Engineer: A loop lysine sits amid the binding site on our target, a GAF domain-containing protein from Cryptococcaceae.

The target is: MTVPNTRIIKPLISGDNAPGFEELVEKASRTFGFLNLTILAWRAERGSLVRIYSTHPADYPVGGEKVMPPEAEWLQTVIIGQRPHTLWTADEIKRYYNDANEILAMGAGALLCVPVISEGKTLGALNFINKGYTEKDLKAMQELAPRAVASFEQLREEMDVHKETPVQG

The starting minibinder, 82 residues long, is: SLYKIAMDKFDSLPEEAQERIKAAYEEYLRIDKYFIPAEEAFVSALLYLAIAEAEGDAELDPVVREFVEWFKRAYAEFERSR

Backbone model:
Amino acid sequence: MTVPNTRIIKPLISGDNAPGFEELVEKASRTFGFLNLTILAWRAERGSLVRIYSTHPADYPVGGEKVMPPEAEWLQTVIIGQRPHTLWTADEIKRYYNDANEILAMGAGALLCVPVISEGKTLGALNFINKGYTEKDLKAMQELAPRAVASFEQLREEMDVHKETPVQG
Amino acid sequence: SLYKIAMDKFDSLPEEAQERIKAAYEEYLRIDKYFIPAEEAFVSALLYLAIAEAEGDAELDPVVREFVEWFKRAYAEFERSR
């Protein structure tokens, strides 16, 4: 059987974690902890998200591109609304994710997401998974998020140089 | 909703067309496990396929291309009504 199109998505960034987030991730670990942490970059010109950092790249690889439906609840909350998206319980995670098996298998009981905002624009988001989180943890996440701005801006500067050389498929 | 519009059209197609579209959509989903709920995943896949073909990043099966071209028109109408 021939697969007509074996490579539908061309990753914008693939391989290793984007540099510059290590101190932020270490502070998150010390302050509220996590079973898993990922960082997403928002590509406004394409309406898409790209994972740029992952603490568990075997399961949550860096790269890829997820084009967001305009009516998606997460998009309207985090990217457009610039508010946290919160799943506070394992039951909420299970209902929200069509296939939550991998997430729940790591012991997940909360999945919280906070936007990274600079000058009114959403640059991306930080995603945290743990056995549980509190409102105090969410406030700490929101206070941490601005520390990512400089690294996001440096990453975009590097991507702009790359854009002058189109990616071949 | 955009999902219902796309699914209604998909359901109207012959089984062979459905299988080819499903194969393209499932290949997209294998790349990223984040698509939740399933309704968002289907729409996300169709939006991606439309962009990827327009930018020359993907070569679509002719049956899939026809569906994606229809979807682009449906998407434009949906955006105007929002």
């Amino acid at each position: 059987m021939t697969v007509p199109n074996t490579r539908i998505i061309k990753p914008l960034i693939s391989g290793d974690n984007a540099p510059g987030f290590e101190e932020l991730v270490e502070k998150a670990s010390r302050t509220f902890g996590f079973l898993n942490l990922t960082i997403l970059a928002w590509r406004a010109e394409r309406g898409s998200l790209v994972r740029i950092y992952s603490t568990h790249p075997a399961d949550y690889p860096v790269g890829g591109e997820k084009v967001m439906p305009p009516e998606a609840e997460w998009l309207q909350t985090v990217i457009i609304g610039q508010r946290p998206h919160t799943l506070w319980t394992a039951d909420e995670i299970k209902r929200y994710y069509n296939d939550a098996n991998e997430i729940l298998a790591m012991g997940a009981g909360a999945l919280l997401c906070v936007p990274v905002i600079s000058e009114g624009k959403t640059l991306g988001a930080l995603n945290f998974i743990n056995k549980g989180y509190t409102e105090k943890d969410l406030k700490a996440m929101q206070e941490l998020a601005p520390r990512a701005v400089a690294s996001f801006e440096q990453l975009r500067e590097e991507m702009d140089v790359h854009k002058e050389t189109p990616v071949q498929g | 909703s955009l999902y219902k519009i796309a699914m209604d059209k998909f359901d109207s197609l012959p089984e062979e067309a459905q299988e080819r579209i499903k194969a393209a959509y499932e290949e997209y989903l294998r790349i990223d496990k984040y698509f939740i709920p399933a309704e968002e995943a289907f729409v996300s896949a169709l939006l991606y396929l439309a962009i990827a073909e327009a930018e020359g990043d993907a070569e679509l099966d002719p049956v899939v291309r026809e569906f994606v071209e229809w979807f682009k028109r449906a998407y434009a109408e949906f955006e105007r009504s929002r």

Analyst: Every structure and binding change here is a computational prediction, not an observation.

Engineer: The binder's loop residue Asp32 forms a salt bridge with target Arg51 and touches Lys66. True or false: the D32N mutant and the start bind about equally?

Analyst: False; it is predicted to bind far better and becomes the current lead. Asn32 hydrogen-bonds to the backbone of target Glu65. Binder Lys33 and Tyr34 gain hydrogen bonds, though Tyr28 loses one. The neutral amide probably lets this loop seat better.

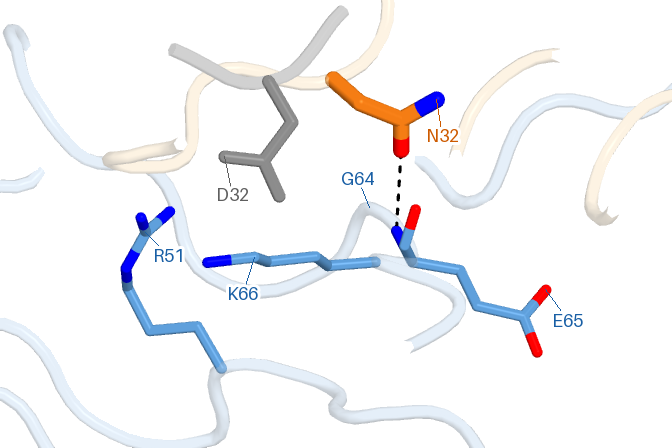
D32N beside target Arg51, Glu65 and Lys66, with the old side chain gray, the new one orange and target residues blue. The close-ups each come from a single predicted structure, whose polar contacts are dashed; the text goes by what most predictions agree on, which may be fewer bonds.

Engineer: Loop residue Asp61 touches target Pro4, and its backbone hydrogen-bonds to Thr6. How does binding shift, if at all, with D61S?

Analyst: Predicted binding holds level, so the current lead stays. Serine touches target Asn5 and keeps the backbone bond, which may matter more than the side chain.

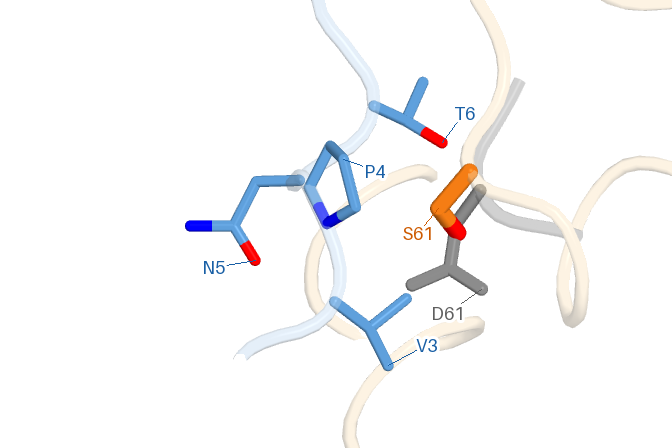
D61S with target Pro4, Asn5 and Thr6.

Engineer: Leu47, in the binder's third helix, rests on target Val67. Is L47I a gain, a loss or neutral?

Analyst: A predicted loss. Isoleucine still reaches Val67, but binder Ile51 no longer does. Branching nearer the backbone may disturb their shared packing.

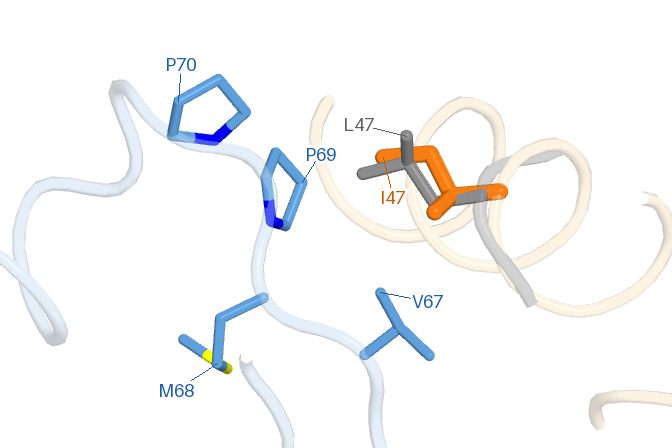
L47I with target Val67 through Pro70.

Engineer: Loop residue Tyr34 lies against target Val50, Arg51 and Gly64 through Lys66, hydrogen-bonding to the Arg51 and Gly63 backbones. Does Y34D do anything to binding?

Analyst: Yes, it greatly weakens predicted binding. Aspartate forms salt bridges with target Arg51 and Lys66, but these apparently cannot replace tyrosine's broad packing and hydrogen bonds.

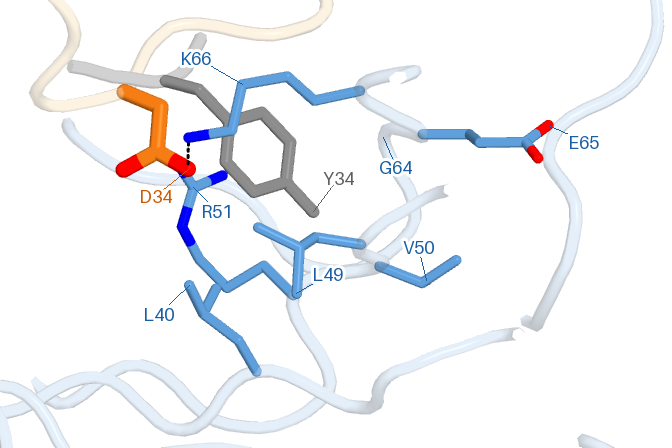
Y34D with target Val50, Arg51 and Lys66.

Engineer: Next in that loop, Phe35 contacts target Tyr60, Tyr97, Ile103 and Ile129, its backbone bonding to Lys66. True or false: F35H binds about as well as the current lead?

Analyst: False; it is predicted to bind better, and joins D32N in the current lead. Histidine keeps those contacts except Ile129 and hydrogen-bonds to target Tyr60. A polar ring seems to suit this partly polar pocket.

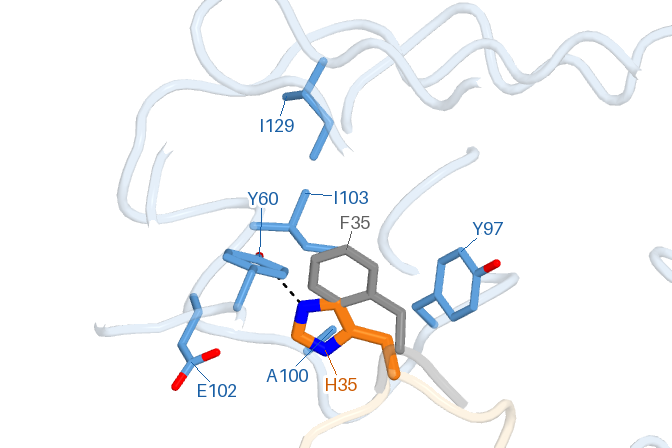
F35H with target Tyr60, Tyr97 and Ile103.

Engineer: Leu2, in the first helix, touches target Pro70 and Glu71, with a backbone hydrogen bond to the latter. How does L2R shift binding, if at all?

Analyst: Downward, in the prediction. Arginine pairs with Glu71 but loses Pro70 and the backbone bond, while binder Phe78 leaves Glu71. The salt bridge probably repays too little.

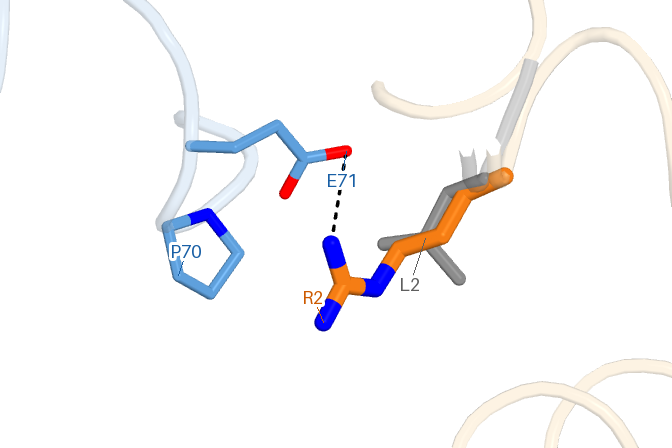
L2R with target Pro70 and Glu71.

Engineer: Ala58, in a binder loop, sits against target Ile8. Label A58W as gain, loss or neutral.

Analyst: A computed loss. Tryptophan meets target Thr6 and Arg7 instead, probably because it cannot fit where the methyl group did.

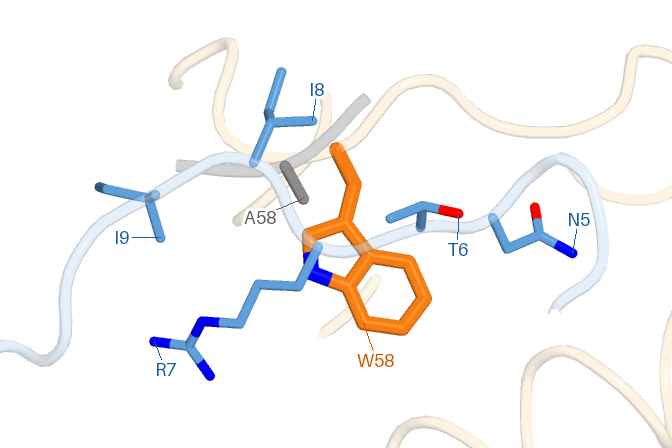
A58W with target Thr6, Arg7 and Ile8.

Engineer: Phe78, in the fourth helix, leans on target Glu71. Does F78N affect binding at all?

Analyst: Not really; it is predicted to be neutral and is not kept. Asparagine hardly reaches Glu71, suggesting that this contact contributes little.

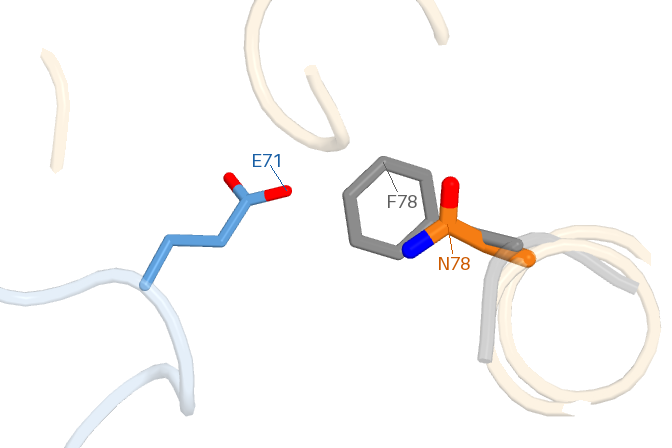
F78N with target Glu71.

Engineer: Back to binder Leu2, on target Pro70 and Glu71. True or false: L2F leaves binding about the same?

Analyst: False; modelled binding is worse. Phenylalanine finds no lasting contact, and binder Phe78 again leaves Glu71, though Leu47 gains target Pro69. Leucine's shape seems to matter beyond its hydrophobicity.

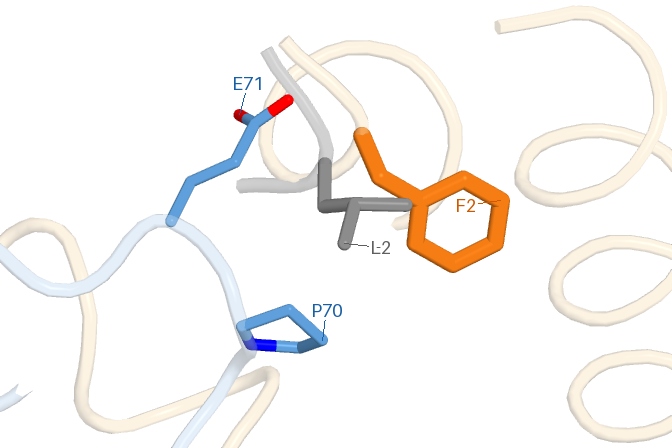
L2F with target Pro70 and Glu71.

Engineer: Ser44, in the third helix, hydrogen-bonds to the backbone of target Val67 and touches Pro69. Which way, if any, does S44F move binding?

Analyst: Predicted binding falls. The ring touches target Lys66, Met68, Pro69 and Ala72, and hydrogen bonds form elsewhere, but those from serine and binder Asn32 disappear. Its bulk likely reseats the interface.

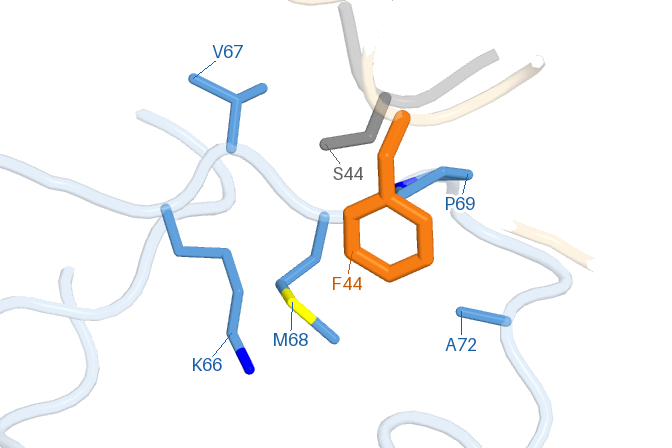
S44F with target Lys66 through Pro69.

Engineer: Loop residue Pro37 nestles against target Tyr96 and Tyr97. Is P37N a gain, a loss or neutral?

Analyst: A large predicted loss. Asparagine keeps only Tyr96, and binder Ser44 loses target Pro69. Proline probably both stiffens the loop and gives the aromatic rings a nonpolar partner.

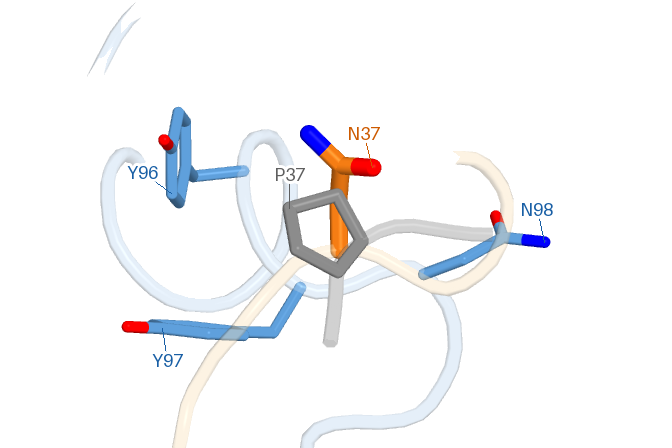
P37N with target Tyr96, Tyr97 and Asn98.

Engineer: Tyr48, in the third helix, contacts target Ile8 and Val67. Does Y48F change anything?

Analyst: Yes, it weakens computed binding. Phenylalanine keeps both contacts and adds target Glu65, so the contacts don't explain the cost of removing the hydroxyl.

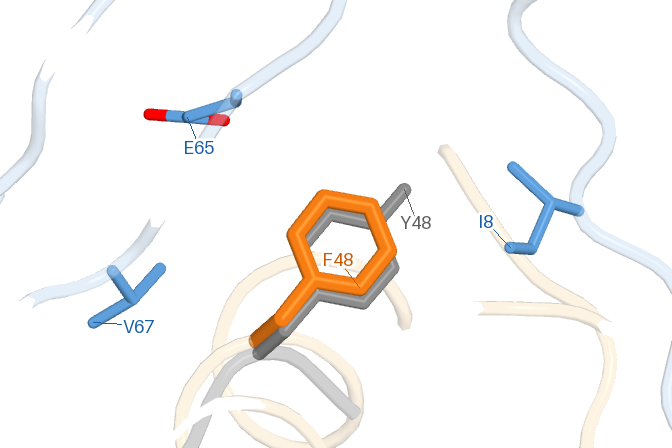
Y48F with target Ile8, Glu65 and Val67.

Engineer: In the current lead, second-helix Tyr28 only grazes target Ile8 and Glu65 through Val67. True or false: Y28V binds about equally well?

Analyst: False; it is predicted to bind far worse. Valine just brushes Ile8, and hydrogen bonds rearrange, with binder Tyr34 trading target Gly63 for Leu49. Tyr28 may brace the neighboring loop, since its light contacts hardly explain the drop.

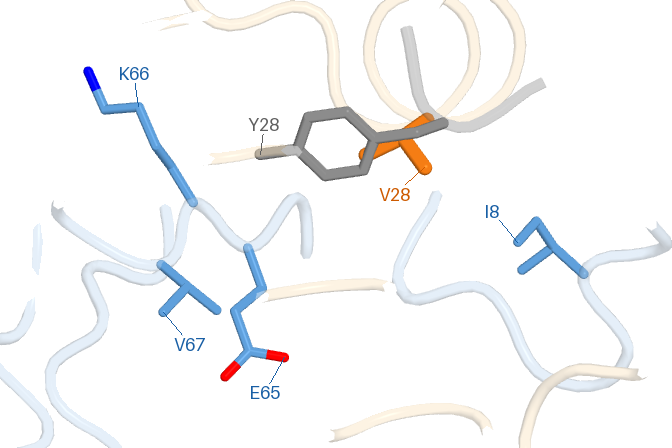
Y28V with target Ile8 and Glu65 through Val67.

Engineer: Arg20, in the same helix, scarcely meets target Val3. How does binding respond to R20W, if at all?

Analyst: It drops sharply in the prediction. Tryptophan lies along target Met1 through Pro4 and Ile8, but the binder shifts and its Leu2 loses its hold on target Pro70 and Glu71. The new contacts seem to cost a better overall fit.

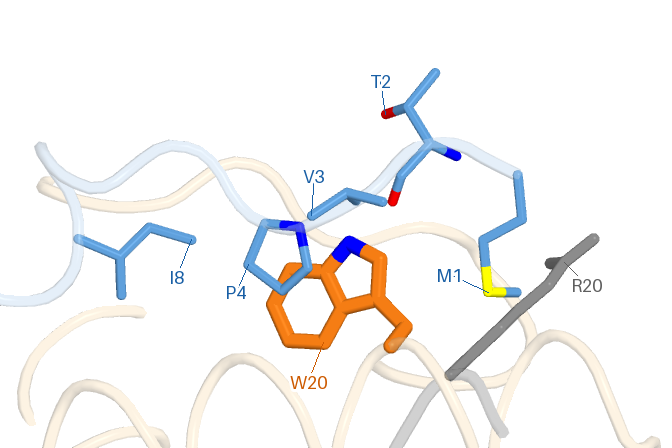
R20W with target Met1 through Pro4 and Ile8.

Engineer: Glu40, in the third helix, touches target Ala72. Gain, loss or neutral for E40W?

Analyst: A large modelled loss. Tryptophan keeps Ala72 and reaches target Pro69, which binder Ser44 no longer touches. Crowding is a plausible cause.

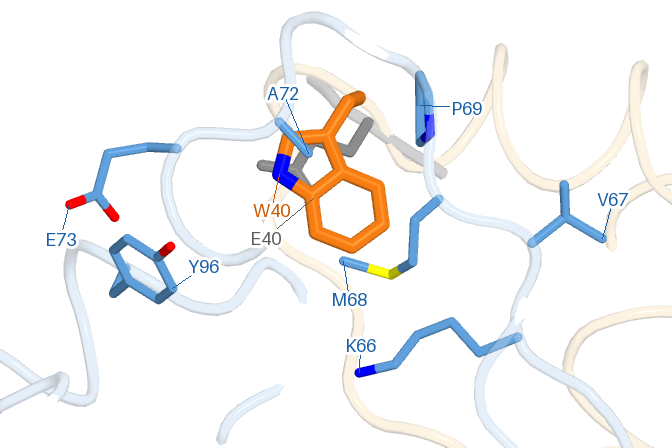
E40W with target Pro69 and Ala72.

Engineer: The binder's His35 hydrogen-bonds to target Tyr60 and sits against it, Tyr97 and Ile103. Does H35I do anything to binding?

Analyst: Yes, predicted binding weakens greatly. Isoleucine retains Tyr97, Ile103 and the backbone bond to target Lys66, but loses Tyr60. Both histidine and phenylalanine reach that tyrosine, suggesting that a flat ring fits better.

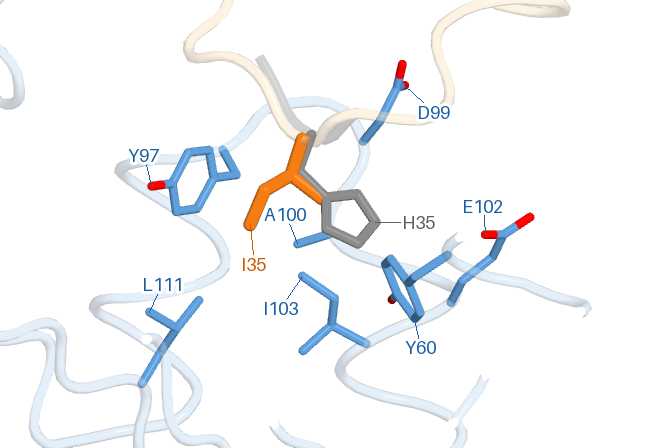
H35I with target Tyr60, Tyr97 and Ile103.

Engineer: Return to binder Ser44, bonded to target Val67 and touching Pro69. True or false: S44Y roughly matches the current lead?

Analyst: False; it is expected to bind worse. Tyrosine contacts target Lys66, Met68 and Pro69, but the Val67 bond goes, and binder Asn32 loses target Glu65. A hydroxyl on so long a side chain apparently cannot stand in for serine's.

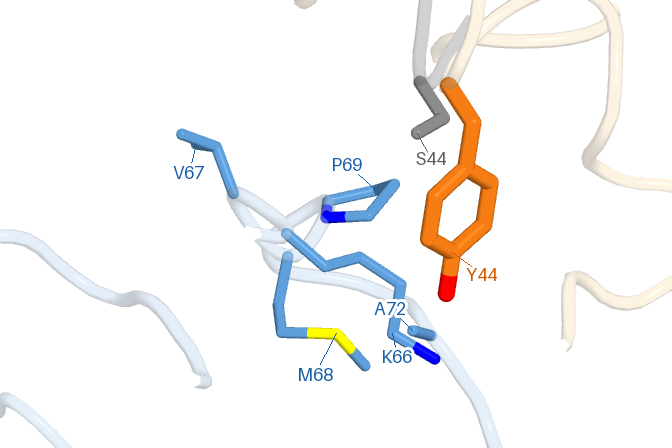
S44Y with target Lys66 through Pro69.

Engineer: Loop residue Asp57 pairs backbone to backbone with target Ile9 and Lys10, and rests against the latter. How, if at all, does D57E shift binding?

Analyst: Predicted binding rises, and the mutation is kept. Glutamate preserves those contacts and adds a salt bridge to target Arg46. The extra reach seems to outweigh the nearby like charge of target Glu65.

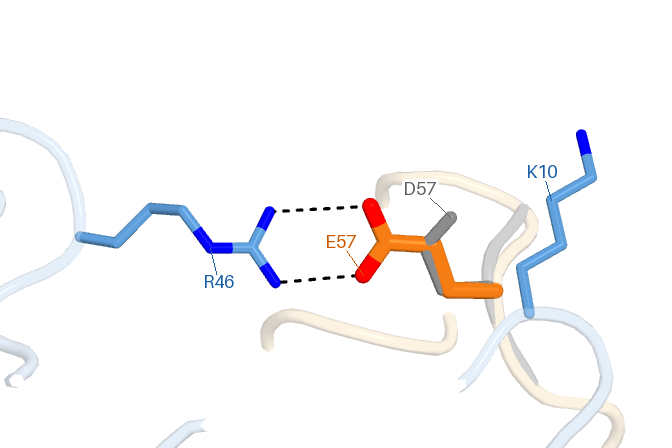
D57E with target Lys10 and Arg46.

Engineer: Which mutant is best overall?

Analyst: The one combining D32N, F35H and D57E. It is predicted to bind far better than the start, with a confidently modelled interface.

Its sequence is: SLYKIAMDKFDSLPEEAQERIKAAYEEYLRINKYHIPAEEAFVSALLYLAIAEAEGEAELDPVVREFVEWFKRAYAEFERSR

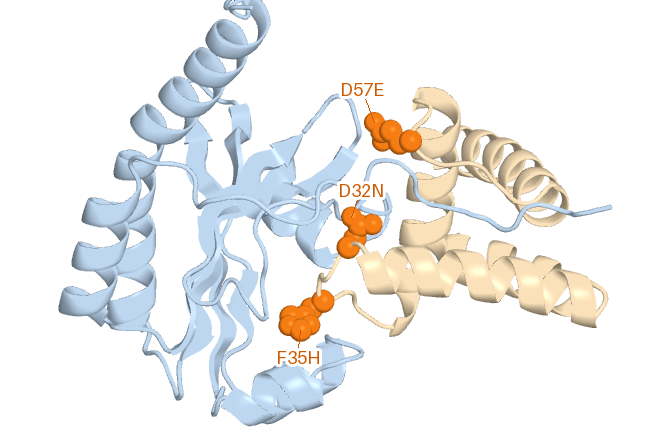
The final complex, with the target pale blue, the binder pale orange and the D32N, F35H and D57E side chains as orange spheres.

Engineer: What does this target want from a binder?

Analyst: The predictions favor a binder loop fitted around target Lys66, with a neutral amide at 32, tyrosine at 34, a hydrogen-bonding ring at 35 facing target Tyr60, and proline at 37. Along target Val67 through Glu71, they favor the binder's small Ser44, leucines at 2 and 47, and tyrosines at 28 and 48. Glutamate at 57 links target Arg46 with the backbone pairing at Ile9 and Lys10. Binder positions 61 and 78 tolerate the small polar replacements tried.

They argue against bulky aromatics at binder positions 2, 20, 40, 44 and 58, against beta-branched residues at 28, 35 and 47, and against trading close packing for salt bridges at 2 or 34.